Target, a DNA-binding XRE family transcriptional regulator from Eubacteriales: MNSNQWESVMSHKLKQDVSIGGNLKRLRLKAGYTQEEVAAKLQTMGLAVSREMLSQMEQGKYSIRISVLAALRTLYKTNFEDFFAGL

Starting nanobody binder, numbered sequentially along its chain: QVQLQESGGGLVAAGGSLRLSCAASGNISSILLTGWYRQAPGKERELVASIFFFGLAYYADSVKGRFTISRDNAKNTVYLAMASLKPEDTAVYYCAAALEITGGGFGSDESYYDYWGQGTQVTVSS

All structures shown, and all gains, losses and unchanged outcomes, are computed rather than measured.

## Mutant 1

Problem: Binder Glu100 lies against target Ser63 and Arg65, while Gly105 grazes target Val18 and Ser19. What do p.Glu100Trp and p.Gly105Arg do together?

Solution: Predicted affinity rises, and this mutant becomes the parent. In a shifted pose, Trp100 adds contact with target Ile64. Arg105 forms a salt bridge with target Asp17, rests against Val18 and Ser19, and hydrogen-bonds to the Gly60 backbone. Charge pairing plausibly helps, though neither substitution is tested alone.

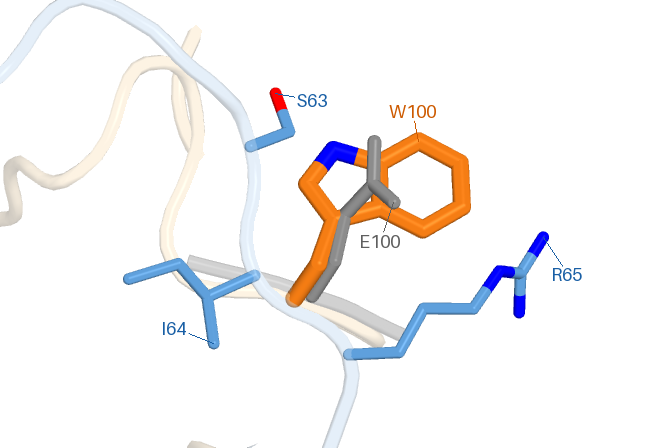
The p.Glu100Trp substitution, old side chain gray and new orange, with target Ser63, Ile64 and Arg65 in blue. The close-ups each come from a single predicted structure, whose polar contacts are dashed; the text counts only contacts that most of the models share.

## Mutant 2

Problem: Binder Phe54 nestles against target Phe80, Glu81 and Phe84, and Asp109 brushes target Gln16. How does p.Phe54Tyr with p.Asp109Val fare?

Solution: The modelled interaction gets much weaker. No reliable pose emerges, so contacts cannot explain why. A hydroxyl may be costly to bury beside the target's phenylalanines, but either substitution could be responsible.

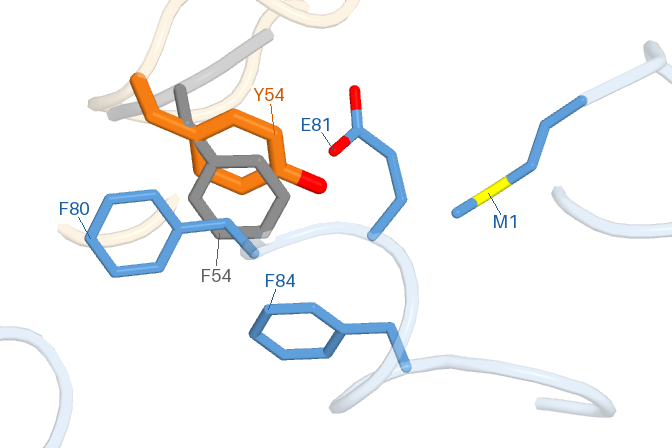
The p.Phe54Tyr substitution near target Phe80, Glu81 and Phe84.

## Mutant 3

Problem: Binder Ile101 contacts target Ile20 and Phe84 and pairs backbones with Ile64, as binder Ser108 does with target Lys15. What follows from p.Ile101Thr and p.Ser108Asp?

Solution: Predicted affinity falls sharply, and the binder's placement becomes uncertain. Smaller, polar threonine may suit the hydrophobic patch poorly, although the new aspartate could also contribute.

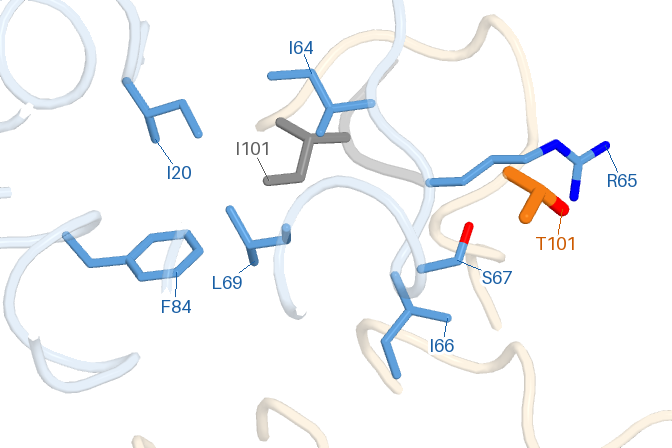
The p.Ile101Thr substitution, overlaid on the parent's pose, near target Ile20, Ile64 and Phe84.

## Mutant 4

Problem: The backbone of binder Ser108 hydrogen-bonds to that of target Lys15. What does p.Ser108Ala do?

Solution: Predicted affinity holds about steady, and the parent stays. Ala108 keeps that bond and also pairs with target Gln16, while binder Arg105 loses its bond to target Gly60. This backbone contact apparently has little need for serine's hydroxyl.

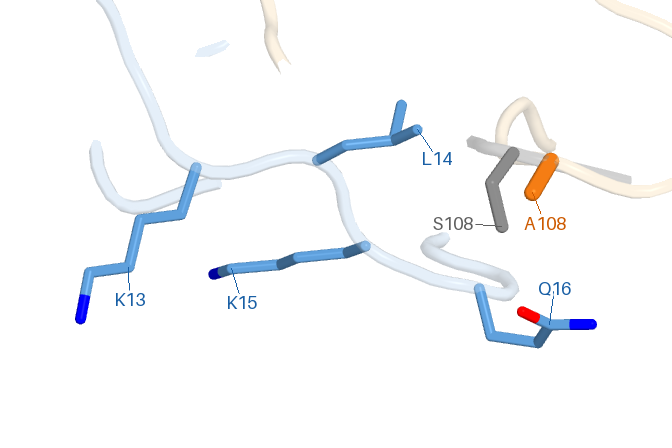
The p.Ser108Ala substitution beside target Lys15 and Gln16.

## Mutant 5

Problem: Binder Ser30 skims target Ile66. Binder Phe106 sits among target Val18, Ile20, Phe84 and Leu87, pairing backbones with Val18. What is the effect of p.Ser30Leu plus p.Phe106Trp?

Solution: The modelled interaction is essentially unchanged, and neither substitution is kept. Leu30 remains peripheral and Trp106 preserves the old contacts, while binder Arg105 loses touch with target Val18 and Gly60. The patch seems to tolerate a larger ring.

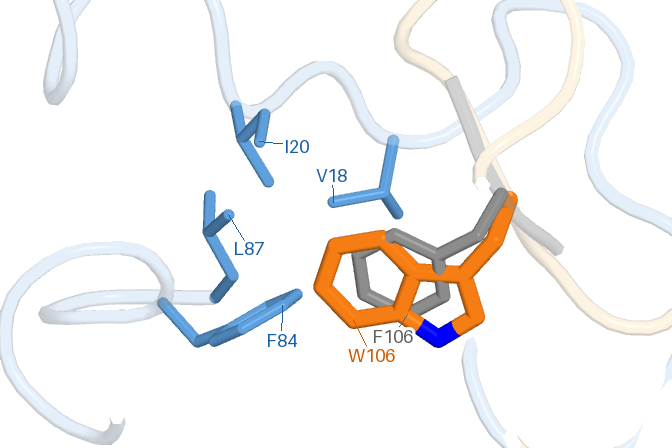
The p.Phe106Trp substitution among target Val18, Ile20, Phe84 and Leu87.

## Mutant 6

Problem: Binder Ile31 and Asp109 make only glancing contact with target Ile66 and Gln16, respectively. What happens with p.Ile31Phe and p.Asp109Gly?

Solution: The pair is predicted to impair binding severely. Phe31 finds no stable contact, Gly109 still brushes target Gln16, and binder Arg105 loses its bond to target Gly60. These small changes hardly explain the drop; altered loop shape or flexibility might.

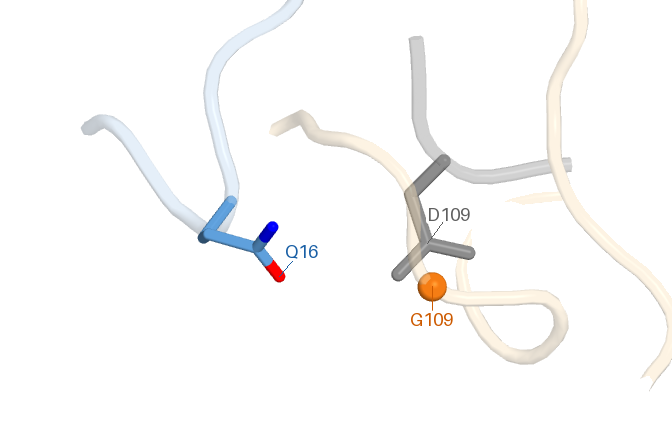
The p.Asp109Gly substitution beside target Gln16.

## Mutant 7

Problem: Binder Arg105 engages target Asp17, Val18, Ser19 and Gly60, while Phe106 meets target Val18, Ile20, Phe84 and Leu87. What do p.Arg105Asn and p.Phe106Tyr bring?

Solution: Predicted affinity falls. The pose moves, Asn105 merely grazes target Ile20, and Tyr106 loses both packing and backbone pairing with target Val18. Nearby backbone bonds rearrange too. Losing the salt bridge and the Val18 contact probably loosens CDR3, the binder's long binding loop.

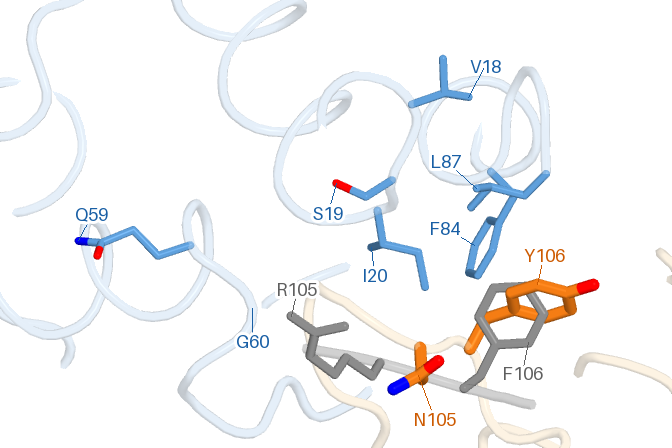
The p.Arg105Asn and p.Phe106Tyr substitutions near target Val18, Ile20, Phe84 and Leu87.

## Mutant 8

Problem: Binder Thr102 lightly touches target Ser63, and Arg105 pairs with target Asp17 amid its other contacts. How do p.Thr102Phe and p.Arg105Gly compare with the parent?

Solution: They are predicted to diminish binding greatly. In an altered pose, Phe102 only skims target Tyr62 and Ser63, and Gly105 only skims target Val18 and Ser19. The ring appears to offer little in exchange for arginine's lost interactions.

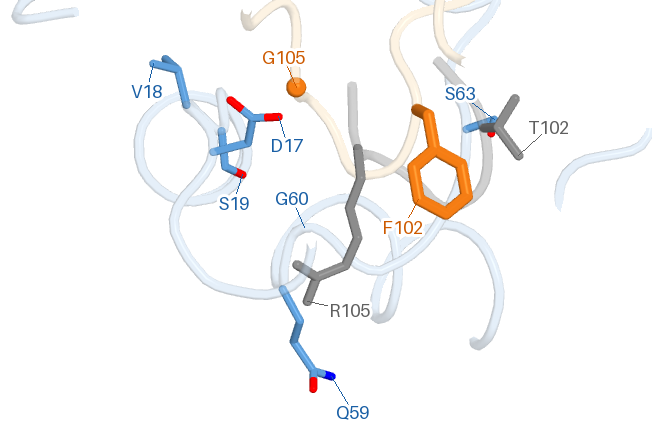
The p.Thr102Phe and p.Arg105Gly substitutions with target Asp17, Val18, Ser19 and Ser63.

## Mutant 9

Problem: The backbone of binder Gly103 hydrogen-bonds to target Lys61 and Ser63, and Arg105 bridges to target Asp17. What results from p.Gly103His with p.Arg105Ser?

Solution: The modelled interaction gets far weaker. His103 just reaches target Gly60, and Ser105 has no consistent partner. Binder Leu56 and Tyr58 also release target Phe84 and Leu87, respectively. Crowding at 103, lost charge at 105, or both may be responsible.

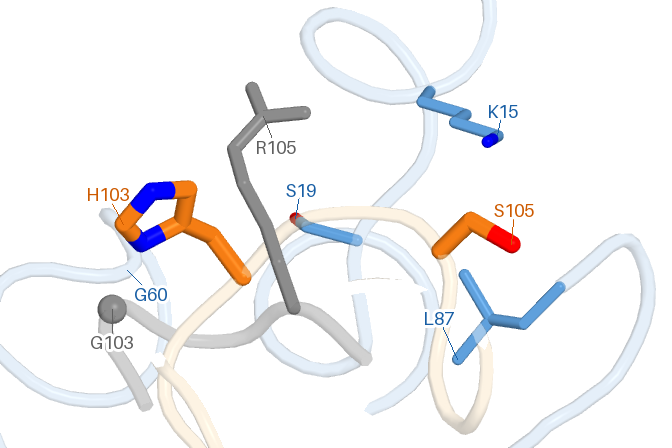
The p.Gly103His and p.Arg105Ser substitutions near target Ser19 and Gly60, with the parent overlaid on the new pose.

## Mutant 10

Problem: Binder Tyr58 leans on target Leu14 and Leu87 and bonds to the Leu87 backbone, while Arg105 holds target Asp17. What do p.Tyr58Arg and p.Arg105Gly do?

Solution: They are predicted to impair binding. Arg58 keeps the hydrogen bond but loses the packing, and Gly105 makes no lasting contact. The pose shifts, and binder Gly103 and Gly104 lose backbone bonds. An arginine at 58 seemingly cannot replace one at 105.

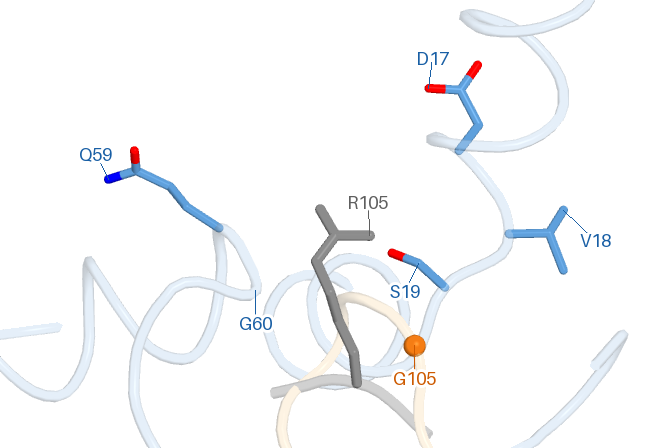
The p.Arg105Gly substitution near target Asp17, Val18, Ser19 and Gly60.

## Mutant 11

Problem: Binder Ile101 rests against target Ile20 and Phe84 and pairs backbones with Ile64. How does p.Ile101Leu fare?

Solution: It is predicted to boost binding, and this mutant becomes the parent. Leu101 has the same partners, so contacts alone do not explain the gain. Branching farther from the backbone may let leucine fit the hydrophobic patch more comfortably.

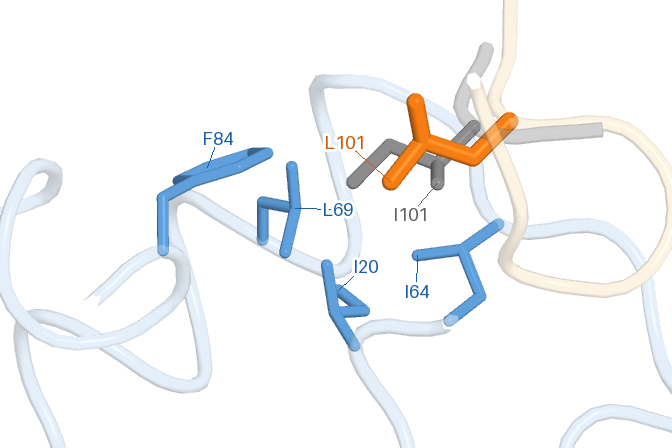
The p.Ile101Leu substitution among target Ile20, Ile64, Leu69 and Phe84.

## Mutant 12

Problem: Binder Leu56 lies against target His12 and Phe84. What is the effect of p.Leu56Asp?

Solution: Predicted affinity falls steeply, with no dependable pose. Aspartate probably pays heavily for shedding water beside target Phe84, and it lacks leucine's nonpolar surface.

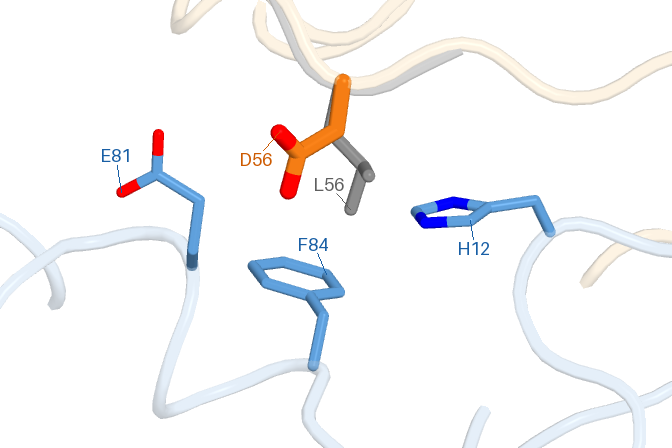
The p.Leu56Asp substitution, overlaid on the parent's pose, near target His12, Glu81 and Phe84.

## Mutant 13

Problem: Binder Phe54 contacts target Phe80, Glu81 and Phe84, and Gly104 pairs backbones with target Ile20 and Tyr62. What follows from p.Phe54Tyr plus p.Gly104Gln?

Solution: The modelled interaction gets much weaker, and the binder cannot be placed reliably. Glutamine may not fit where glycine approaches so closely. Tyr54, shared with mutant 2, is also suspect but is not isolated in either.

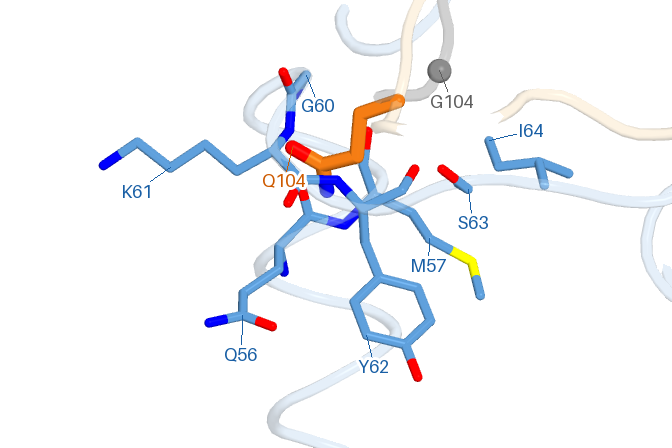
The p.Gly104Gln substitution, overlaid on the parent's pose, near target Met57, Gly60 and Tyr62.

## Mutant 14

Problem: Binder Leu32 meets target Ile66, and the Gly103 backbone bonds to target Ser63. What happens with p.Leu32Asn and p.Gly103Ala?

Solution: The pair is predicted to diminish binding drastically, leaving no trustworthy pose. Asparagine may sacrifice hydrophobic contact, and even alanine's methyl could strain the loop, but their effects cannot be separated.

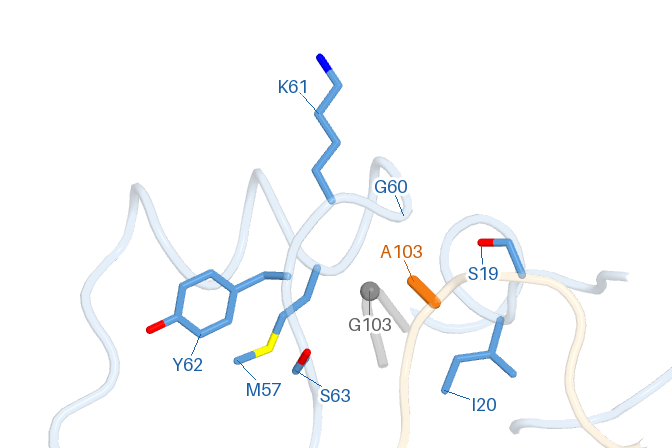
The p.Gly103Ala substitution, overlaid on the parent's pose, near target Lys61, Tyr62 and Ser63.

## Mutant 15

Problem: Binder Leu101 and Phe106 share target Ile20 and Phe84, and Phe106 also engages target Val18 and Leu87. What do p.Leu101Ile and p.Phe106Ile bring?

Solution: Predicted affinity falls a long way. Ile101 retains its partners, but Ile106 loses target Val18 and Ile20. Binder Leu56, Ser108 and Tyr112 also lose interactions. The reversal at 101 presumably costs something, and isoleucine likely fills the space at 106 less well than a ring.

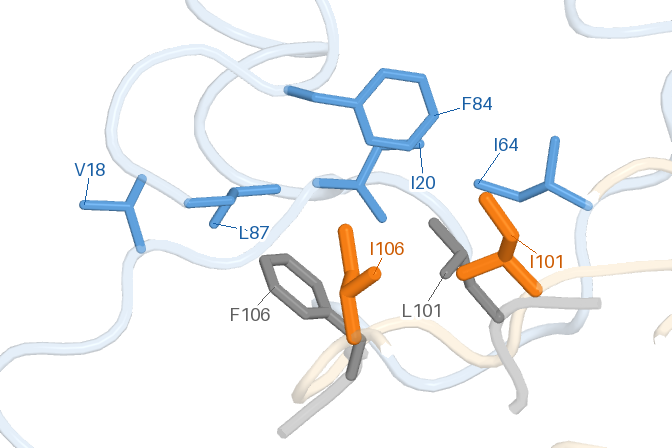
The p.Leu101Ile and p.Phe106Ile substitutions among target Val18, Ile20, Phe84 and Leu87.

## Mutant 16

Problem: Binder Thr102 makes slight contact with target Ser63. What does p.Thr102Val do?

Solution: Predicted binding stays about level, so the parent is retained. Val102 is equally peripheral, though binder Trp100 gains contact with target Ile64. Valine resembles threonine in shape, suggesting that the hydroxyl matters little.

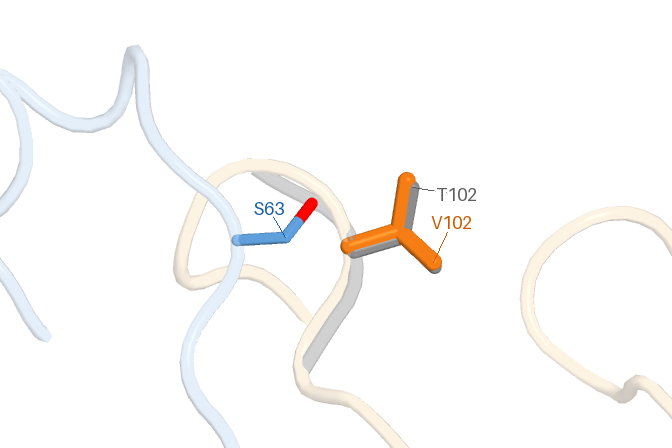
The p.Thr102Val substitution beside target Ser63.

## Mutant 17

Problem: Binder Arg105 forms a salt bridge with target Asp17 and lies along Val18 and Ser19. How does p.Arg105Ser fare alone?

Solution: It is predicted to impair binding severely. Ser105 only grazes target Val18, the pose shifts, and binder Tyr58, Gly103 and Gly104 lose interactions. This isolates arginine's importance: its charge and reach probably help seat the whole loop.

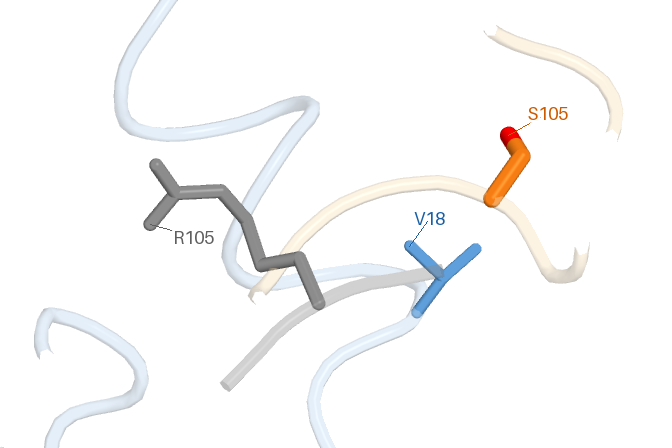
The p.Arg105Ser substitution near target Val18, with the parent overlaid on the new pose.

## Mutant 18

Problem: Binder Phe52 touches target Phe84, and Trp100 rests on target Arg65. What results from p.Phe52Leu with p.Trp100Glu?

Solution: The modelled interaction gets stronger, and both substitutions are kept. Leu52 still meets target Phe84, while Glu100 contacts target Ser63 and forms a salt bridge with Arg65. Binder Leu32 also reaches target Arg65, although Tyr58 loses target Leu87 and Phe106 loses target Ile20. The charge pair may help, but the starting Glu100 lacks it, and Leu52 may contribute too.

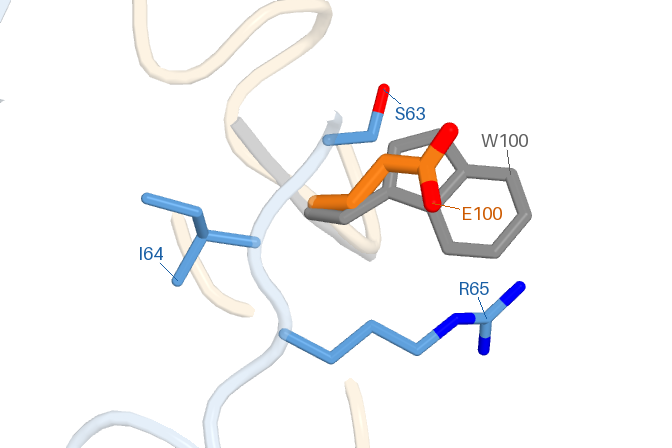
The p.Trp100Glu substitution beside target Ser63, Ile64 and Arg65.

## What the target favors

Mutant 18 is the best design overall, with a confidently modelled interface and predicted binding far stronger than at the start. Its net substitutions are p.Phe52Leu, p.Ile101Leu and p.Gly105Arg.

Final sequence: QVQLQESGGGLVAAGGSLRLSCAASGNISSILLTGWYRQAPGKERELVASILFFGLAYYADSVKGRFTISRDNAKNTVYLAMASLKPEDTAVYYCAAALELTGGRFGSDESYYDYWGQGTQVTVSS

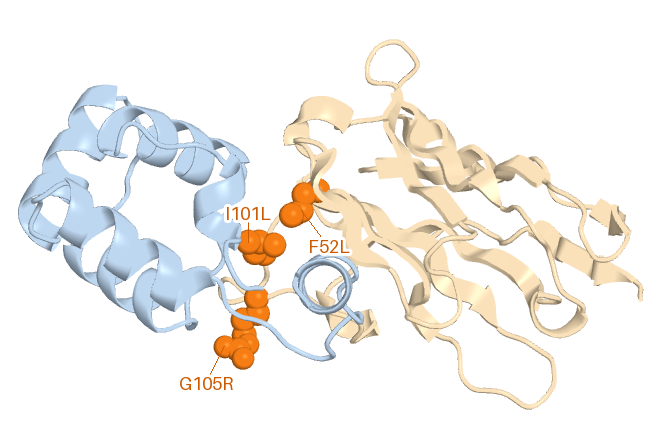
The final complex, with the target pale blue, the binder pale orange and side chains that differ from the start as orange spheres.

The predictions favor a CDR3 that pairs its backbone with the target's along Lys15 to Ile20 and Tyr62 to Ile64. Single substitutions support binder Arg105 opposite target Asp17, and Leu101 against target Ile20 and Phe84. Paired substitutions suggest keeping glycines at binder positions 103 and 104, phenylalanine or tryptophan at 106, and glutamate at 100 facing target Arg65. Binder positions 102 and 108 tolerate valine and alanine, respectively.

Elsewhere, the models favor nonpolar binder residues (Leu32, Leu52, Phe53 and Phe54) over target Ile66, Phe80 and Phe84. They argue against aspartate at binder position 56 and short, uncharged residues at 105. Less certainly, they also disfavor added polarity at 32, 54 or 101 and any added bulk at 103 or 104.